# Designing a Minibinder for a Bacterial Diphthamide Synthase Domain

A tryptophan on a helix of the target, a bacterial diphthamide synthase domain-containing protein, stood out in a site rich in aromatic side chains and bordered by charged ones. Against it lay a 93-residue minibinder with three helices. All structures and outcomes here were predicted by computer, and none was tested experimentally.

Target sequence: MTISAVKNTPPAGTEFFCSWSGGKDSCLAAYRAVQAGCNLSMILTMLNEEGVRSRSHGLTEDVLRGQSESIGVPIMVTPTTWDGYESAFIESLNTIGKSDIKNGVFGDIDFIPHLEWEEKVCGEAGMTPYLPLWKVDRRALLEEFLDAGFQAMIVTIRSESLDESYLGRYLDHALIEQFEKIGIDPCGENGEYHTVVTAGPLFKEPLSLNTGAIVERAGYLAVDVGL

Starting binder sequence: MLRRFRRPIENLSELKSIKEELEDFIFDVDNDEAAFRIFFYMAAIEYLLEKLPDSNDEEEKERLRKLQEEFFEFVDRLEEAVERERRRRRRRR

Folding the sequences together gives this model.
């Protein structure tokens, strides 16, 4: 018996929330559900305990709210410690459920520990998780993202894999080919890079981001971005 | 650090000890992405450890074994990255 039967998209015509990283994968997952006839009703982001940056991609609350405004859906931000993370997430889901939103969309491609956790917390809240990108070919996902008209800036890189010249660059087909030549995951799912999405079919208008200082953290380089 | 403890985690008490040891390491690293992956690795290990005493499912036992290997590999790579960063800082003063 398998651990779970992964469901890809909610039933057409239903409402969903998206667990929102601000990067390409959560954005593409929401887009696939919208293209399947579902309604994106809310995005959810967990912030660090200071309430300054998201836990998955380190984006500031201002950038995330800018995405929410540009897409035209509300965002729920929830600051928490790691010790309180699961409880705070479940509490956020219970709040979302009061609006009869029972479907959650998550952008994971193949990180099984996160999938299992998502099934657990959604189950606790009486909700169903959907993973539109699960086990889809990574190169095909990037092509779909770009061909749909999304634009995403690289804001974090793993310094062993990429040098700082990649920070602030926008994904394009040539860059994907370059990633494959140097032997990294073109989707960056193993942490090789993270993005912030600035434009595309879900966005009513593009975000204009300013780049700031480059900071180094434990094998990673990141560029600060802001509105 | 956990590099020298490459033994399977066999019960929740051992997992709790590892969580406590890693807590200081994660704080010193100050890297939310690393904390994210460590948190979800440990949550998945905890879930399987809770299930396995009552299970004869060989797939779940193999999943736990593979999951722990991935977790320790990730921690090893993170420790190496931290040590490389420390050597760079010493050379700069």
């Amino acid at each position: 018996m398998t651990i779970s039967a992964v469901k890809n998209t909610p039933p057409a015509g239903t409402e969903f929330f998206c667990s929102w990283s601000g990067g390409k994968d959560s954005c593409l997952a929401a887009y696939r559900a919208v293209q399947a006839g579902c309604n994106l009703s809310m995005i959810l982001t967990m912030l660090n305990e200071e309430g300054v940056r998201s836990r998955s991609h380190g984006l500031t609350e201002d950038v995330l709210r800018g995405q929410s405004e540009s897409i035209g859906v509300p965002i729920m931000v929830t600051p928490t410690t790691w010790d309180g993370y699961e409880s705070a997430f479940i509490e956020s889901l219970n709040t979302i459920g009061k609006s009869d939103i029972k479907n959650g969309v998550f952008g994971d491609i193949d990180f099984i520990p996160h999938l299992e956790w998502e099934e657990k917390v959604c189950g606790e809240a009486g909700m169903t998780p959907y993973l539109p990108l699960w086990k889809v070919d990574r190169r095909a996902l990037l092509e779909e993202f770009l061909d749909a008209g999304f634009q995403a800036m690289i804001v974090t890189i793993r310094s062993e894999s990429l040098d700082e010249s990649y920070l602030g660059r926008y994904l394009d087909h040539a860059l994907i080919e370059q990633f494959e030549k140097i032997g990294i995951d073109p989707c960056g799912e193993n942490g090789e890079y993270h993005t912030v999405v600035t434009a595309g079919p879900l966005f009513k208008e593009p975000l204009s981001l300013n780049t700031g200082a480059i900071v180094e953290r434990a094998g990673y380089l990141a560029v600060d971005v802001g509105l | 650090m956990l590099r020298r403890f490459r033994r399977p985690i066999e019960n929740l008490s051992e997992l709790k000890s590892i969580k406590e040891e890693l807590e200081d390491f994660i704080f010193d690293v100050d890297n939310d992405e690393a904390a994210f992956r460590i948190f979800f690795y440990m949550a998945a290990i905890e879930y399987l450890l809770e299930k396995l005493p009552d299970s004869n499912d060989e797939e779940e036992k193999e999943r736990l074994r593979k999951l722990q290997e991935e977790f320790f590999e990730f921690v090893d790579r993170l420790e190496e990255a931290v040590e490389r960063e420390r050597r760079r800082r010493r050379r700069r003063r």

At the outset, the binder's second helix covered that tryptophan, Trp82, along with target Tyr85, Phe111, His114 and Trp117. Its third helix reached toward target Glu216 and Ala218. Each round was compared with the parent sequence, meaning the best design up to that point.

## The flanking helices

Round 1 introduced Val82Ile into the binder's third helix, and predicted affinity held roughly steady. Valine had only grazed target Ala218, and the larger isoleucine found no lasting partner. The parent sequence was retained.

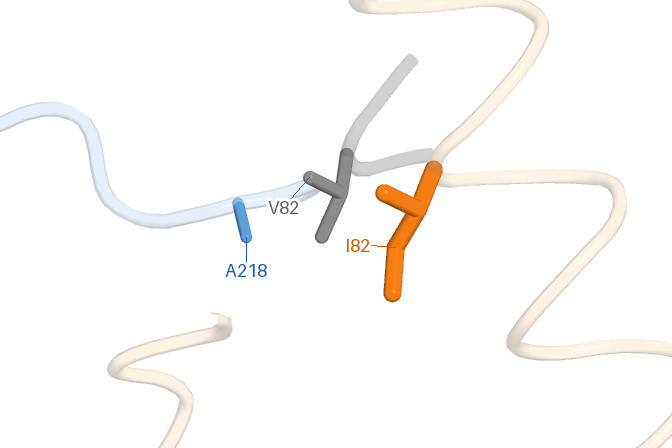
Val82Ile near target Ala218, with the old side chain gray, the new one orange and the target blue. Dashes in these pictures mark polar contacts in a single prediction; the text counts only contacts that most of the models share.

In round 2, Phe27Glu in the first helix was predicted to boost binding and was carried forward. Neither side chain contacted the target consistently, so the benefit was probably indirect. Among several shifts elsewhere, binder Asp32 gained a salt bridge to target Arg217, while binder Leu67 left target Pro113.

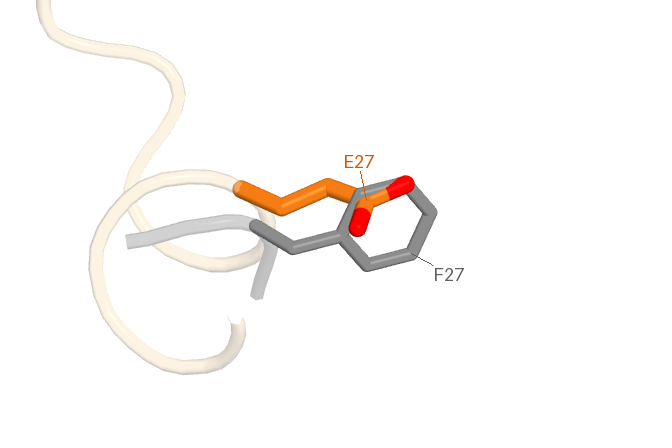
Phe27Glu, with no target residue near enough to draw.

## The loop between the first two helices

Round 3 paired Glu23Ala with Asp30Ser, giving a poorer predicted binder that was set aside. Alanine removed a negative charge close to target Asp83, which should ease repulsion. Serine, like aspartate, only brushed target Arg217, but offered no charge to attract it. Binder Arg89 also lost its salt bridge to target Glu216. Neither replacement could be blamed alone.

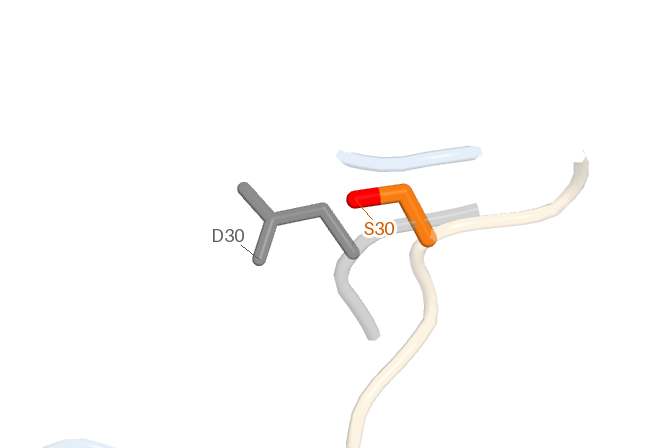
Asp30Ser, with no target residue within drawing range.

With Asn31Ile, Arg63Tyr and Arg89Phe in round 4, predicted affinity fell steeply, and the variant was discarded. It could not be placed reliably on the target. In the parent sequence, Asn31 had rested on target Tyr220 and hydrogen-bonded to the backbone of target Ala218, while Arg63 and Arg89 formed salt bridges to target Glu116 and Glu216, respectively. The new side chains could not reproduce those polar links, whose combined loss plausibly explained the result.

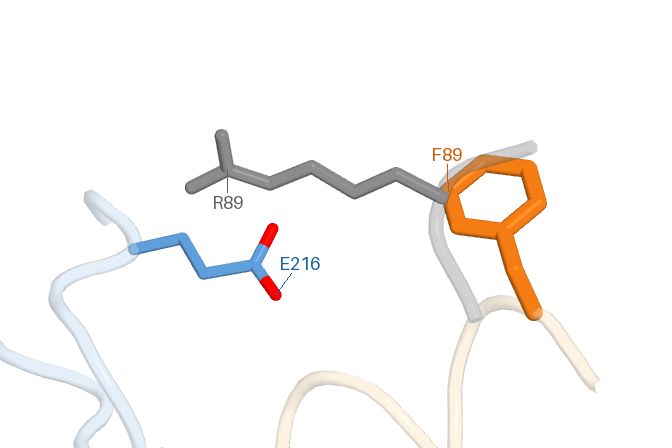
Arg89Phe beside target Glu216, with the variant superimposed on the parent's pose.

Round 5 tried Asn31Ser and Glu85Asp; the modelled interface deteriorated, and the parent sequence stood. The short serine lost asparagine's hydrogen bond and scarcely reached target Tyr220. Asp85 gained hydrogen bonds to the target backbone at Ala218 and Gly219, but still held a negative charge near target Glu216. Binder Arg89 again lost its salt bridge, so the losses may have outweighed the new bonds.

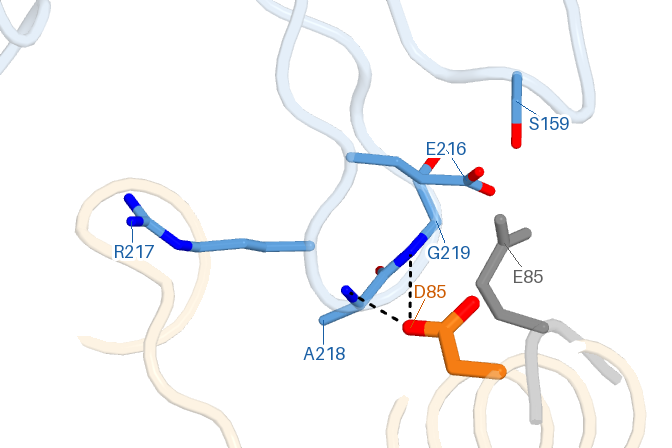
Glu85Asp among target Ser159, Glu216, Arg217, Ala218 and Gly219.

## The aromatic patch and its surroundings

Lys19Phe, the first-helix replacement of round 6, was predicted to diminish binding and was dropped. Lysine had made no regular contact, and phenylalanine merely skimmed target Asp83. A hydrophobic ring is an unpromising partner for a carboxylate, and losing the positive charge may also have mattered.

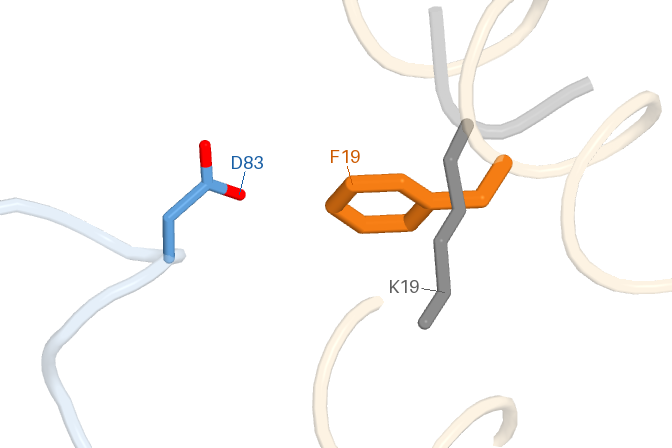
Lys19Phe near target Asp83.

Round 7 combined Glu33Asp, Arg37Lys and Tyr47Ile in the second helix. Predicted affinity rose, and all three entered the parent sequence. Asp33 preserved the hydrogen bond and packing with target His194, and Lys37 still lay against target Phe111. Position 47 changed partners: tyrosine had touched target Met1, whereas isoleucine met target Glu116 and Lys120, whose side chains offer nonpolar stems despite their charged tips. That packing may have helped, although it was never tested alone.

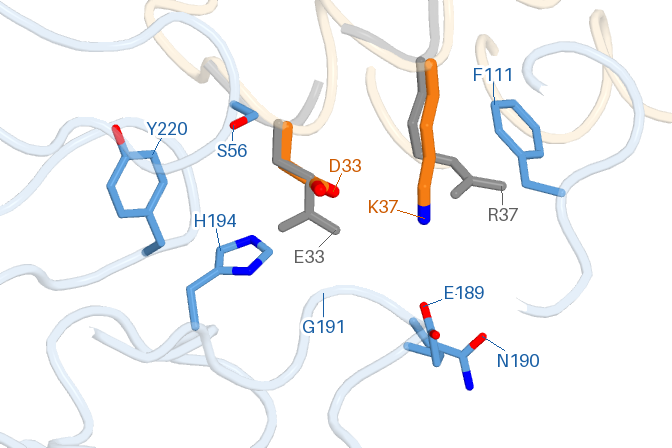
Glu33Asp and Arg37Lys with target residues including Phe111, His194 and Tyr220.

Asn31Asp and Phe40Leu made a better predicted binder in round 8, and both were kept. Asp31 stayed on target Tyr220 but lost the backbone hydrogen bond, suggesting that this bond was dispensable. Leu40 retained target Phe111, His114 and Trp117 while giving up Tyr85 and Pro113. Nearby, binder Asp32 gained a salt bridge to target Arg55, and binder Phe39 reached target Glu86. The smaller leucine may have let the helix settle more comfortably.

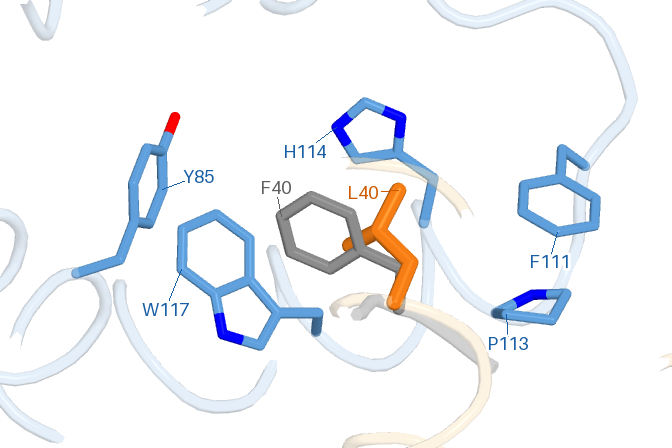
Phe40Leu amid target Tyr85, Phe111, Pro113, His114 and Trp117.

## The first helix and the target's tryptophan

After Leu15Gly in round 9, the modelled interface deteriorated sharply, and the replacement was rejected. Neither residue had a stable target contact, yet the binder shifted and lost the newly acquired links to target Arg55 and Glu86. Glycine favors helices poorly and has no side chain to pack, so it probably weakened the binder's own structure.

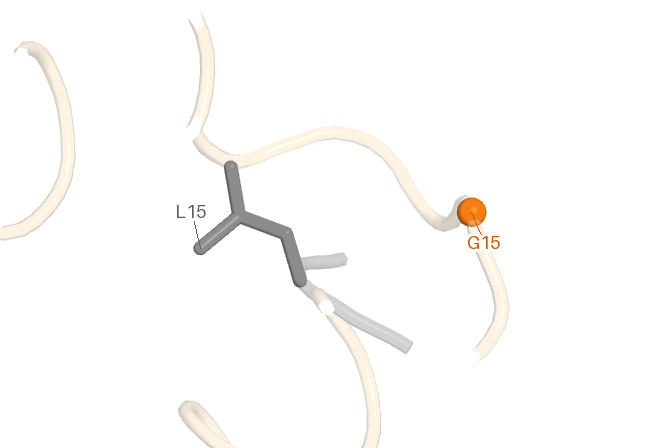
Leu15Gly, with the parent superimposed on the variant's pose and no target residue close enough to show.

Round 10 reversed a charge with Glu20Lys, leaving predicted affinity about level and the parent sequence in place. Neither side chain engaged the target. Binder Arg89 lost a hydrogen bond to the backbone of target Glu216, apparently at little cost.

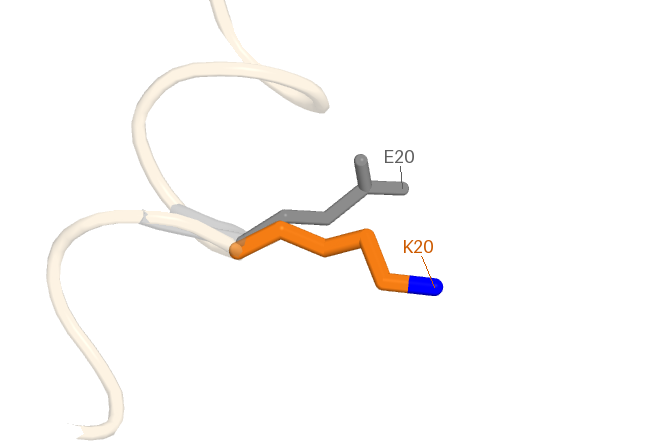
Glu20Lys, with no target residue close enough to appear.

In round 11, Glu23Ala returned alongside Phe36Met; the modelled interface improved, and the pair was adopted. Position 23 had no persistent contact before or after. Methionine kept phenylalanine's partners, target Trp82, Tyr85 and His114, and its flexibility may have eased the fit between their rings. Binder Glu27 now touched target Thr81, hydrogen-bonded to the backbone of target Trp82 and took over from Asp32 the salt bridge to target Arg55. Glu23Ala had thus appeared in both a loss and a gain, leaving its own effect unresolved.

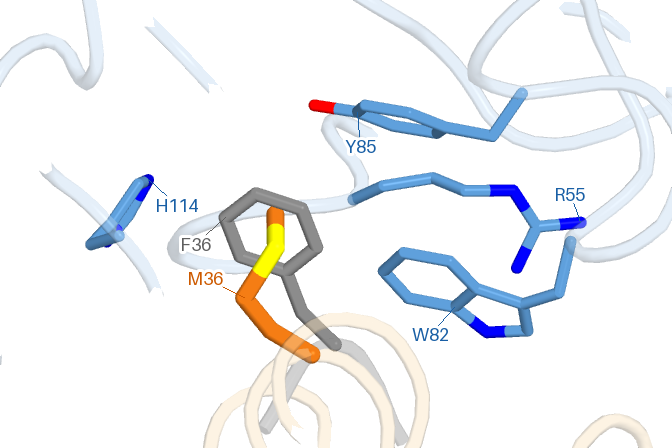
Phe36Met with target Arg55, Trp82, Tyr85 and His114.

Round 12 brought Ala35Glu and Lys51Leu, which together were predicted to diminish binding and were not retained. Glu35 added a hydrogen bond to target Trp82, against which alanine had simply packed, and Leu51 gained contact with target Met1. However, binder Ile26 left that tryptophan, and binder Glu27 lost target Arg55 and Thr81. The larger, charged residue at 35 may have displaced its neighbors.

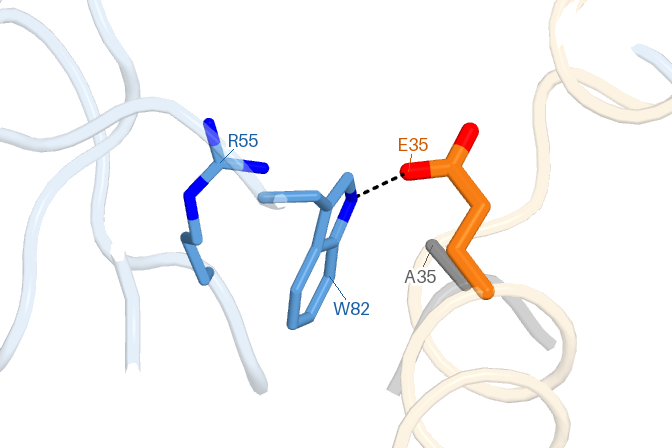
Ala35Glu beside target Arg55 and Trp82.

## The ends of the central helix and the charged rim

Asp32Pro, Ile38Ala and Ala43Met produced a far poorer predicted binder in round 13, so the parent sequence remained. Proline touched target Tyr220, whereas aspartate had lain against target Arg55. Position 38 made no steady contact in either form, and Met43 added target Glu86 to its existing partner, Trp117. Binder Glu27 lost its links to target Arg55, Thr81 and Trp82. A rigid proline or reduced internal packing at 38 could have disturbed that region, but the causes were not separated.

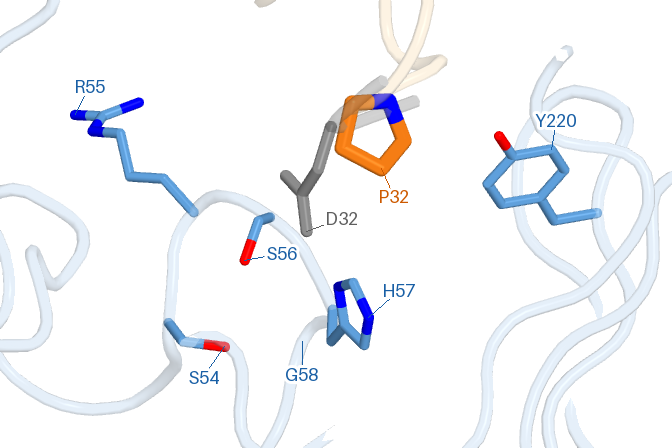
Asp32Pro beside target Tyr220 and the loop from Ser54 to Gly58.

Round 14 made Asp30Glu, Asp54Lys and Val75Leu, with essentially no change in predicted affinity, and none was carried forward. Glu30 still lay against target Arg217 but exchanged aspartate's salt bridge for a hydrogen bond to the backbone of target Ala218, perhaps an even trade. Positions 54 and 75 stayed out of contact.

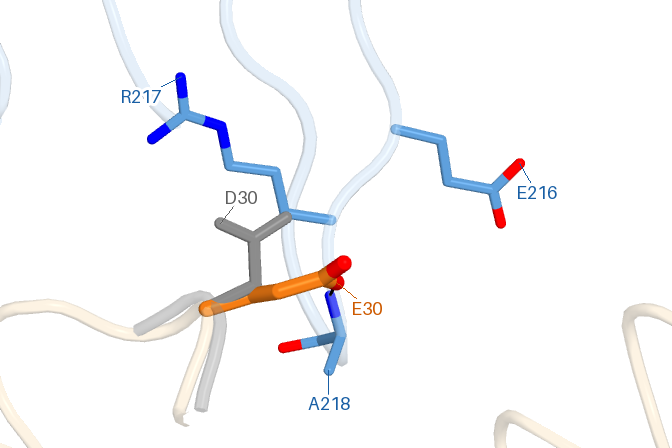
Asp30Glu near target Glu216, Arg217 and Ala218.

Round 15 joined Ala43Met to Glu73Arg and Glu85His. Predicted affinity fell, and the variant was set aside. Met43 touched target Trp117 just as alanine had, and position 73 remained uninvolved. His85 removed the like-charge pairing with target Glu216 and packed against target residues 216 to 218. These seemingly favorable contacts did not explain the decline.

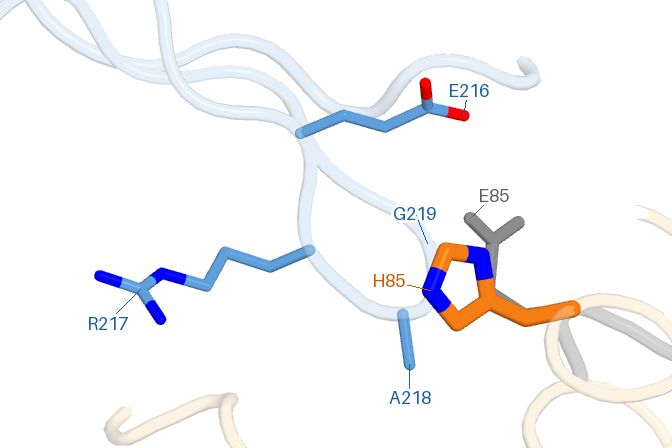
Glu85His alongside target Glu216, Arg217, Ala218 and Gly219.

## What the target asks of a binder

The best design came from round 11. It was a far better predicted binder than the start, with a confidently modelled interface, and carried Glu23Ala, Phe27Glu, Asn31Asp, Glu33Asp, Phe36Met, Arg37Lys, Phe40Leu and Tyr47Ile.

Final binder sequence: MLRRFRRPIENLSELKSIKEELADFIEDVDDDDAAMKIFLYMAAIEILLEKLPDSNDEEEKERLRKLQEEFFEFVDRLEEAVERERRRRRRRR

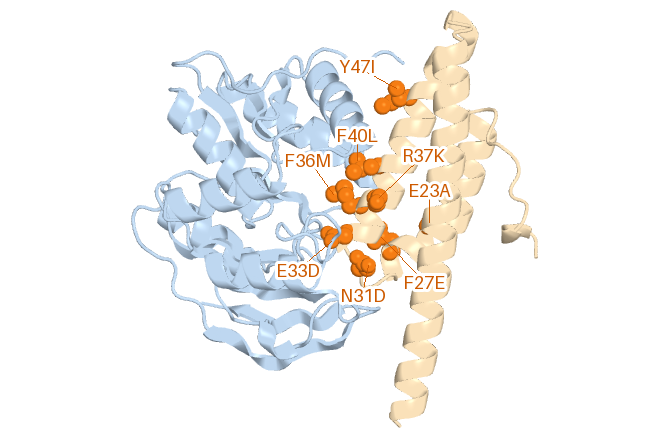
The final complex, with the target pale blue, the binder pale orange and side chains differing from the start as orange spheres.

The predictions favored a closely fitted hydrophobic face over the target's aromatic patch. Binder Ile26, Ala35, Met36 and Phe39 covered target Trp82, Leu40 lay among target Phe111, His114 and Trp117, and Ile47 extended the face to target Glu116 and Lys120. Aliphatic side chains served well at 36 and 40, though each arrived with another replacement.

Around that face, the favored design placed acidic binder residues at 27, 30 and 33, opposite target Arg55, Arg217 and His194, respectively, with Asp31 on target Tyr220. Binder Arg63 and Arg92 paired with target Glu116 and Glu216, and Arg89 bonded to the latter's backbone.

The predictions argued against glycine at binder position 15 and phenylalanine at 19. Less certainly, because these changes came in groups, they disfavored enlarging Ala35 or Ala43, placing proline at 32, and making the polar rim hydrophobic. Added contacts were no guarantee of a predicted gain, particularly when the links from binder Glu27 were lost.